Q: The target is a bacterial DUF6881 domain-containing protein, with this sequence: MNYILVEWIHDLPDEPSLLLSELDQQQNEVRKIEVFPNGKVGYASSGFEVGGTRLSIEPIPDLNEIASDPQFKPRYISKEEFEKFWNENVIR

The starting binder is a nanobody, numbered sequentially along its chain: QLQLVESGGGLVQAGGSLRLSCTASGSAYSMGWFRQGPGKEREFVAVIYLSSGSTYYVDSVKGRFTISRDNAKNTLYLQMNSLKSEDTAVYYCAAKEYILSPTDYWGKGTRVTVSS

Structure prediction before any mutation:
Amino acid sequence: MNYILVEWIHDLPDEPSLLLSELDQQQNEVRKIEVFPNGKVGYASSGFEVGGTRLSIEPIPDLNEIASDPQFKPRYISKEEFEKFWNENVIR
Amino acid sequence: QLQLVESGGGLVQAGGSLRLSCTASGSAYSMGWFRQGPGKEREFVAVIYLSSGSTYYVDSVKGRFTISRDNAKNTLYLQMNSLKSEDTAVYYCAAKEYILSPTDYWGKGTRVTVSS
Repeated sequence: MNYILVEWIHDLPDEPSLLLSELDQQQNEVRKIEVFPNGKVGYASSGFEVGGTRLSIEPIPDLNEIASDPQFKPRYISKEEFEKFWNENVIR
Repeated sequence: QLQLVESGGGLVQAGGSLRLSCTASGSAYSMGWFRQGPGKEREFVAVIYLSSGSTYYVDSVKGRFTISRDNAKNTLYLQMNSLKSEDTAVYYCAAKEYILSPTDYWGKGTRVTVSS
């Protein structure tokens, strides 16, 4: 599993400003967290979707591809960092 | 807004070839092909990222299908070779408004039937 965090720099009120993904070896999303400009959080897994957030139906591109658009700032994160975000939002 | 028009579907015998086309009315960050077989959910087939030209395929079509794009004609292609009955589906052209958003635009689909 790889874990990524993407900052999305935009002025769109209904699109996320922060996206976190748990990715399998084929770059498919297994879990997703989206943080919106108003501070609300959406999240998804194979079993549920909350806050309008859905798993991608196609593989997530490599970070170099994401970064080719300067409005996106991707980086790898640890599993522990991802789980902290997940447990803070999904348990409740 | 962005319109996608597929063509090239039809009936073909197993082992045969077919080329699908999708013409877009404007620009996108990525374009791809999805398919939905009888009684199945829509599944990813192939994608091309328009800035880099990088491509990705679902494993079941690797080596048989080729996605490509003619930027001058704003047209996406899917060359399908060595077709199998399992490839029978409605094929949808799709495009993304943003590289990480869900697929935002869909064509109406073109039917591919592979007879044994």

A: The structures and binding effects discussed here may be plausible, but all are predictions, not measurements.

Q: The starting binder has no reliable pose, so its Ile99 has no known partners. Which predicted label fits I99R: beneficial, detrimental or neutral?

A: Detrimental. The arginine candidate also lacks a reliable pose, so contacts cannot explain the decline. Ile99 stays.

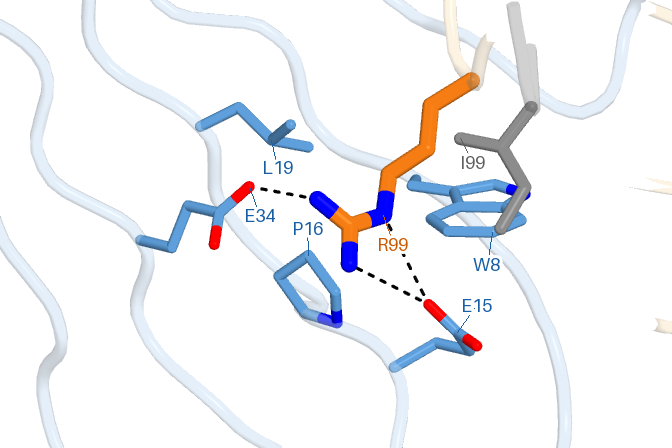
I99R near target Trp8, Glu15 and Glu34, with the old binder overlaid on the new pose, the old side chain gray, the new one orange and target residues blue. Dashes in these pictures mark polar contacts in a single prediction; some don't hold up in repeat predictions, and the text doesn't count them.

Q: Binder Ser52 likewise cannot be placed against the target. Would S52N be expected to hurt the binder's grip?

A: Yes, it is predicted to weaken binding. The pose remains uncertain with asparagine, leaving no structural explanation, and the starting design stands.

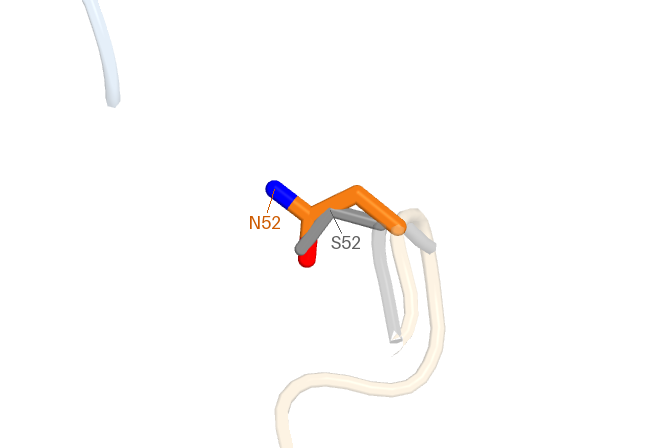
S52N, with the old binder overlaid on the new pose and no target residue near enough to draw.

Q: Suppose P102Q were present, replacing a binder proline whose contacts are also unknown. Would the predicted binder be a poorer one?

A: No, a better one, and it becomes the best design so far. A credible pose appears, with Gln102 touching and hydrogen-bonding to target Glu34 while its backbone bonds to target Glu15 and Arg54. Glutamine offers a polar side chain and a backbone NH, both absent from proline, which probably helps it settle against this charged patch.

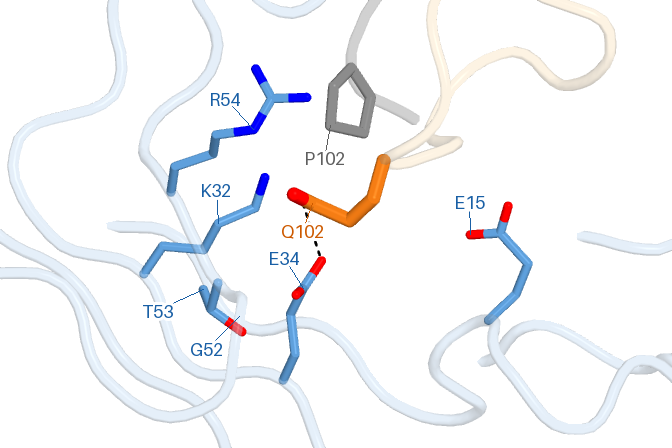
P102Q beside target Glu15, Glu34 and Arg54.

Q: Binder Ser101 now hydrogen-bonds to target Glu15. How would you characterise the modelled outcome of S101Y?

A: Impaired binding is predicted, so serine stays. Tyr101 keeps that bond and rests against target Trp8 and Glu15, but binder Tyr98 loses target Leu12, and binder Gln102 loses its backbone bond to Glu15. The bulky ring may displace its neighbours in the loop.

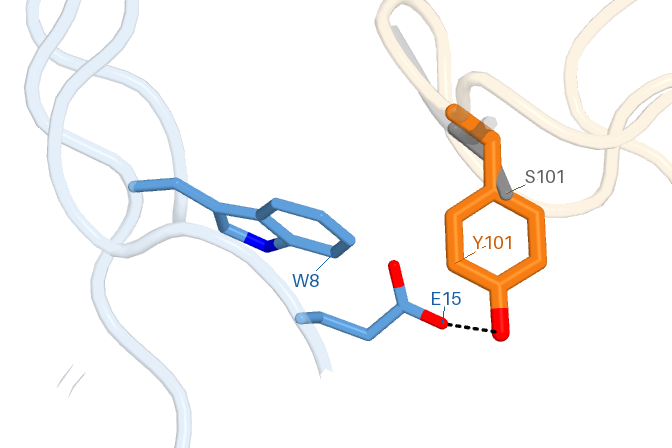
S101Y beside target Trp8 and Glu15.

Q: Binder Ser52 hydrogen-bonds to target Glu65. Would S52Q count as an affinity-maturing mutation in the predictions?

A: Yes, computed affinity improves, and S52Q is carried forward with P102Q. Gln52 lies against target Asn64 and Glu65, bonding to the latter through its backbone. Binder Ser51 adds a backbone bond to Glu65, and binder Tyr49 gains bonds to target Glu58 and the Pro59 backbone. The longer side chain may seat this region better, outweighing the lost contact of binder Phe34 with Glu58 and the lost backbone bond of binder Gln102 to target Glu15.

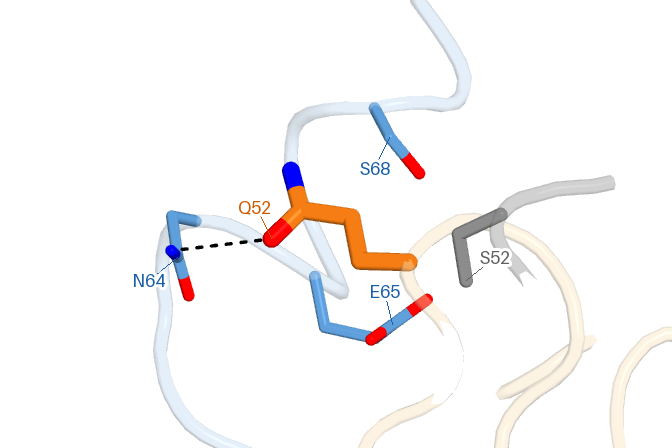
S52Q beside target Asn64, Glu65 and Ser68.

Q: Besides making those bonds, binder Tyr49 rests on target Pro61 and Glu65, while binder Ser54 hydrogen-bonds to Glu65. Is Y49R+S54Y predicted to be beneficial, detrimental or neutral?

A: Detrimental, so neither is kept. Arg49 forms salt bridges with target Glu58 and Glu65, but Tyr54 only grazes the target. Binder Ser51 loses its backbone bond to Glu65, binder Tyr29 gains a bond there, and binder Phe44 shifts from target Glu58 and Pro59 to Ile57. The rearrangement may cost more than the charge pairing returns, though neither mutation can be blamed alone.

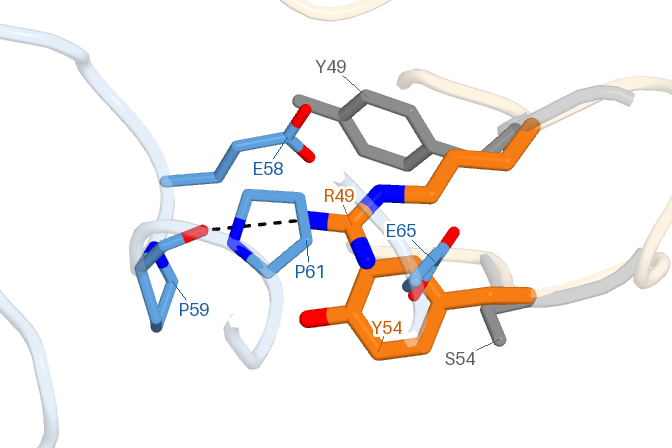
Y49R+S54Y near target Glu58, Pro59, Pro61 and Glu65, with the old binder overlaid on the new pose.

Q: Binder Leu50 only brushes target Glu65, the partner of binder Ser54. Would L50Y+S54A hurt the modelled grip?

A: Yes, binding is expected to weaken, and the pair is dropped. Both Tyr50 and Ala54 make only marginal contact with Glu65. Losing the serine hydroxyl with nothing in return is a plausible cause, but the tyrosine could also contribute.

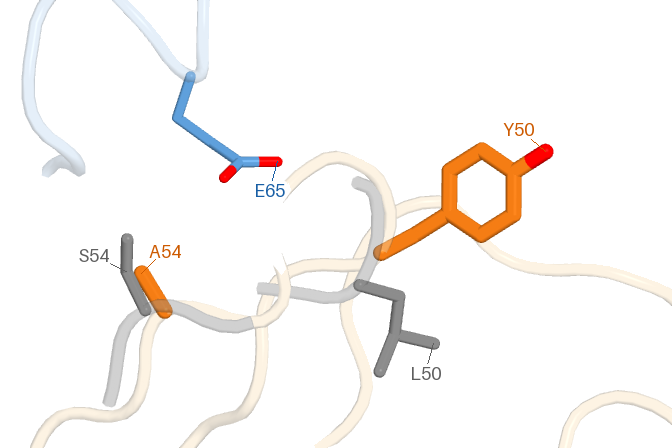
L50Y+S54A beside target Glu65.

Q: Binder Leu100 nestles among target Val6, Ile60, Ile66 and Phe72. Suppose L100M were present: would the binder be predicted to do worse?

A: No, about as well as before, and leucine stays. Met100 keeps Val6 and Phe72 but trades the isoleucines for target Trp8 and Leu19, while binder Gln102 gains a bond to the target Gly52 backbone. This hydrophobic pocket seems to accept either of these similarly sized nonpolar side chains.

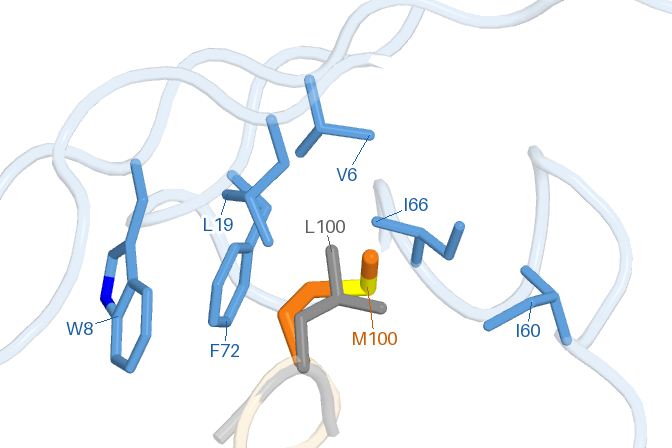
L100M among target Val6, Trp8, Leu19, Ile60, Ile66 and Phe72.

Q: Binder Tyr56 lies on target Pro59 and Pro61 and bonds to the Asp62 backbone, while binder Leu50 skims target Glu65. What is the computed outcome of L50H+Y56I?

A: Impaired predicted binding, so the best design so far is unchanged. His50 makes no lasting contact, and Ile56 keeps only Pro59. Binder Tyr49 and Ser51 also lose bonds to target Glu58 and Glu65, respectively. The missing tyrosine may be responsible, but this candidate cannot separate the mutations.

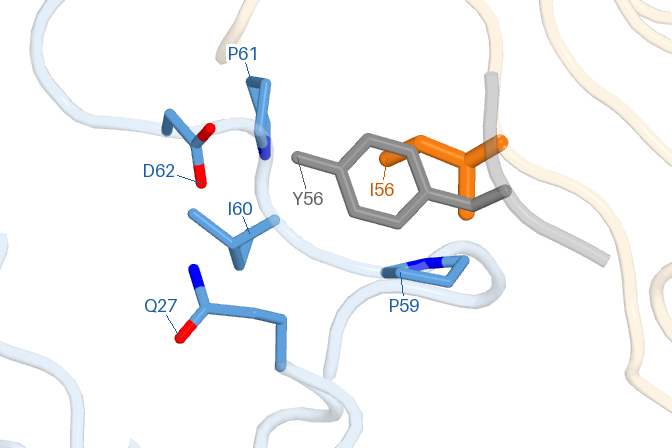
Y56I beside target Pro59, Pro61 and Asp62.

Q: Binder Ile99 touches target Pro61, Glu65, Ile66 and Phe72, and binder Ser54 bonds to Glu65. Would S54R+I99Y be expected to mature affinity?

A: No, it erodes predicted affinity and is set aside. Arg54 forms a salt bridge with target Asp62 and touches Glu65 without the hydrogen bond. Tyr99 keeps the hydrophobic partners but loses Glu65. A poorer fit around that glutamate may matter, with either mutation possibly at fault.

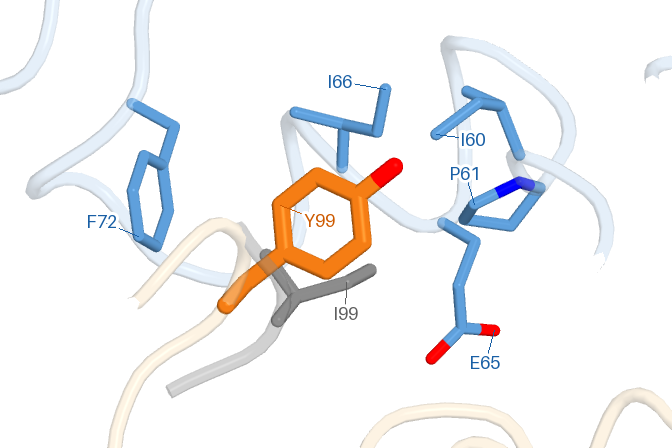
I99Y among target Pro61, Glu65, Ile66 and Phe72.

Q: Binder Tyr98 leans on target Trp8. Which label do the predictions give Y98V: beneficial, detrimental or neutral?

A: Neutral, so tyrosine remains. Val98 still meets Trp8 and also reaches target Phe72, suggesting that nonpolar contact here does not require an aromatic ring.

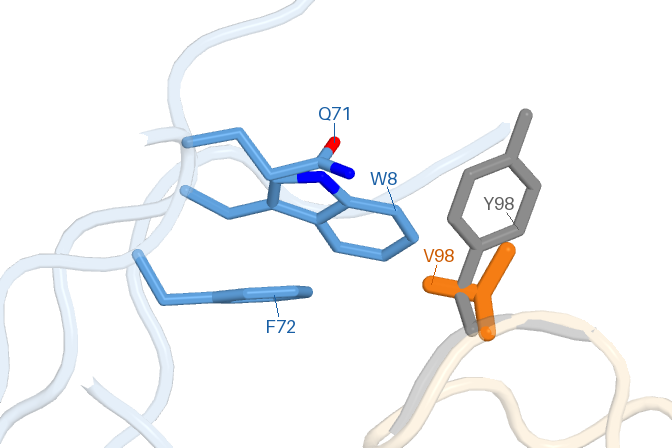
Y98V beside target Trp8, Gln71 and Phe72.

Q: Would Y56I alone hurt the predicted grip, given that binder Tyr56 meets target Pro59, Pro61 and the Asp62 backbone?

A: Yes, modelled binding weakens, and Tyr56 stays. Ile56 again retains only Pro59, so this mutation is unfavorable even without L50H. Isoleucine has no hydroxyl for hydrogen bonding and probably lacks the reach to cover both prolines.

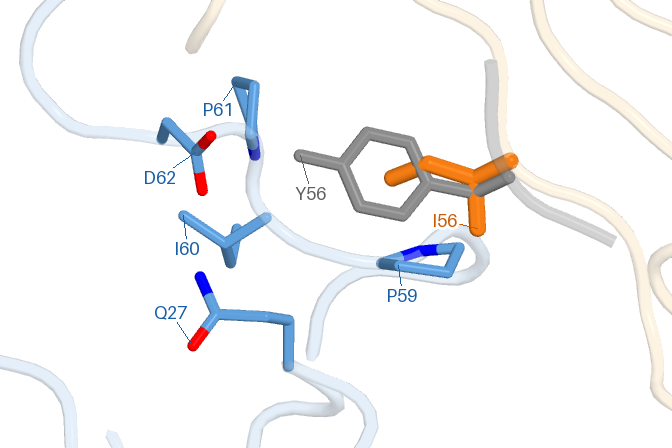
Y56I near target Gln27, Pro59, Pro61 and Asp62.

Q: Binder Tyr29 touches target Asp69 and bonds to Ser68 and the Glu65 backbone, while binder Gln52 lies on target Asn64 and Glu65. With Y29R+Q52Y present, would the modelled binder be poorer?

A: No, better, making this the best design so far. Arg29 forms a salt bridge with Asp69, and Tyr52 preserves the glutamine's contacts. Binder Ser51 gains a bond to Glu65 as binder Ser54 loses its own, and binder Tyr98 and Ser101 pick up target Gln71 and Trp8, respectively. Charge pairing and the broad ring at position 52 could each help, but their effects are not separated.

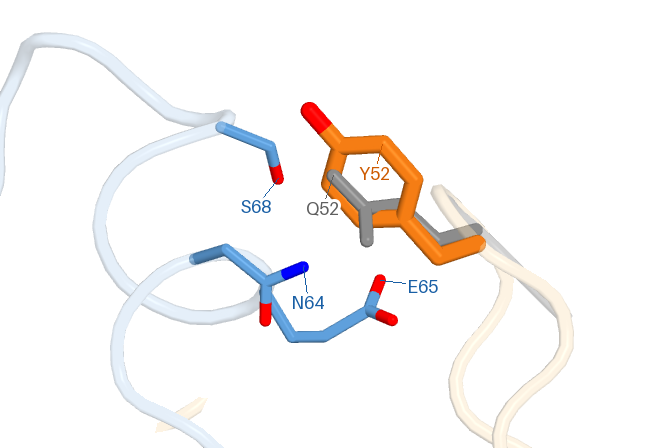
Q52Y beside target Asn64, Glu65 and Ser68.

Q: With binder Arg29 paired to target Asp69, how would you characterise R29K?

A: Essentially unchanged predicted binding, so arginine stays. Lys29 hardly reaches Asp69, binder Tyr52 adds contact with target Ser68, and a bond to target Glu65 passes from binder Ser51 back to Ser54. The salt bridge seems dispensable, or these adjustments make up for it.

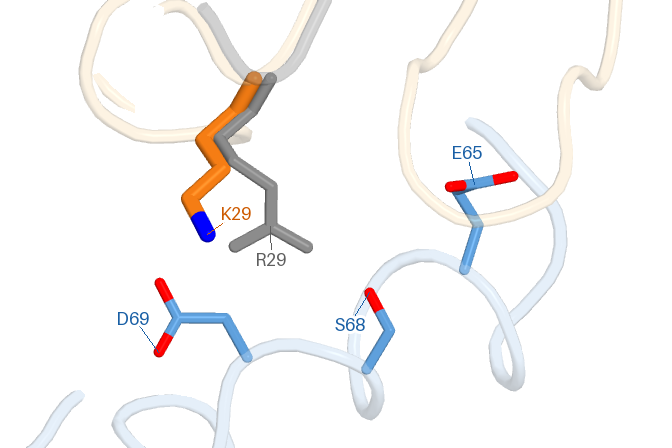
R29K beside target Glu65, Ser68 and Asp69.

Q: Binder Tyr49 bonds to target Glu58 and the Pro59 backbone and rests on Pro61 and Glu65, which binder Leu50 just brushes. Would Y49K+L50R mature computed affinity?

A: No, it erodes predicted affinity severely and is discarded. Lys49 forms a salt bridge with Glu58 but lacks the Pro59 bond, and Arg50 finds no stable partner. Binder Ile99 loses target Ile66, while binder Ser51 and Ser101 lose bonds to target Glu65 and Glu15, respectively. The pair seems to disturb the wider interface, despite bringing positive charge to an acidic surface.

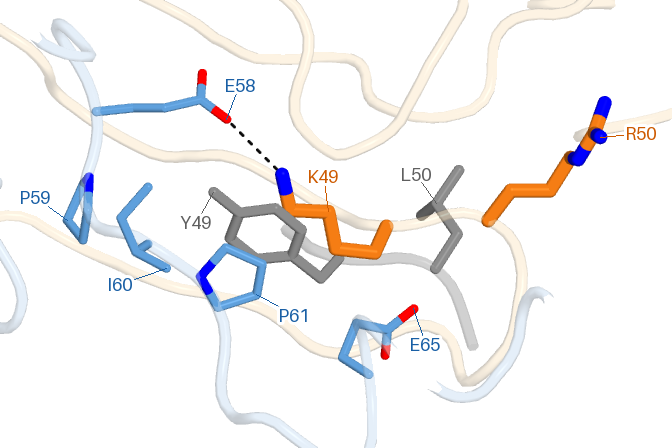
Y49K+L50R near target Glu58, Pro59, Pro61 and Glu65.

Q: Binder Gln102 now bonds to target Glu34 and the backbones of Gly52 and Arg54, and rests against Thr53 and Arg54. Is the reversion Q102P predicted to be beneficial, detrimental or neutral?

A: Strongly detrimental, so glutamine stays. Pro102 makes only a backbone bond to Arg54. Binder Ser101 loses target Trp8 and its Glu15 bond, and binder Ser51 loses a bond to target Glu65. This agrees with the earlier gain from P102Q and suggests that glutamine anchors the loop.

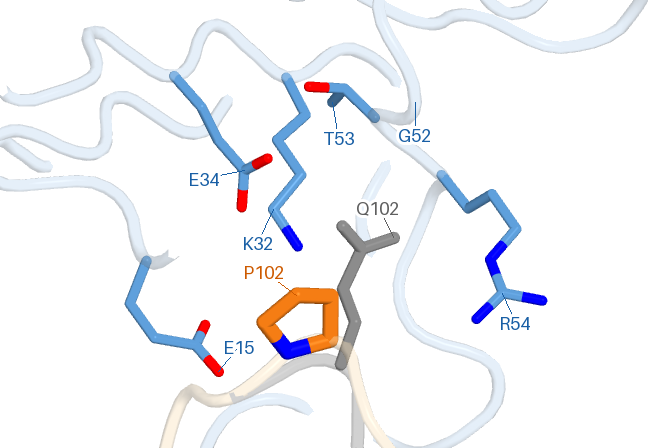
Q102P beside target Glu34, Gly52, Thr53 and Arg54.

Q: Which design comes out best overall?

A: The one carrying Y29R+S52Y+P102Q, which has a confidently modelled interface and is predicted to bind far better than the start: QLQLVESGGGLVQAGGSLRLSCTASGSARSMGWFRQGPGKEREFVAVIYLSYGSTYYVDSVKGRFTISRDNAKNTLYLQMNSLKSEDTAVYYCAAKEYILSQTDYWGKGTRVTVSS

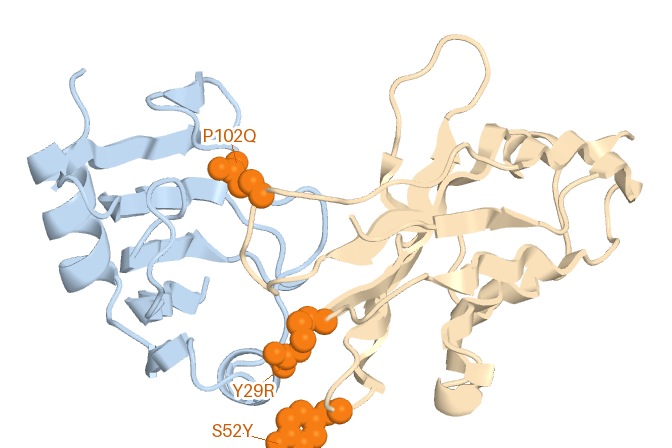
The whole final complex, with the target pale blue, the binder pale orange and side chains that differ from the start as orange spheres.

Q: What does this target want from a binder?

A: The predictions most clearly favor glutamine at binder position 102, hydrogen-bonding to target Glu34 and the nearby backbone. They also favor Tyr56, and probably Tyr49, along the target's Pro59 and Pro61. Binder Ile99 and Leu100 cover the hydrophobic patch around target Ile66 and Phe72, with methionine tolerated at 100 and valine at 98, while small, polar Ser101 suits target Glu15. Along the target helix, glutamine at binder position 52 improves on serine, and tyrosine there does better still when paired with Arg29, for which lysine can substitute.

The predictions disfavor binder proline at 102, tyrosine at 101 and isoleucine at 56, along with arginine at 99 and asparagine at 52 in the poorly placed starting design. Replacements at 49, 50 and 54 all fare worse, though only ever in pairs. On this acidic surface, the predictions favor preserving close packing and hydrogen bonds over trading them for salt bridges.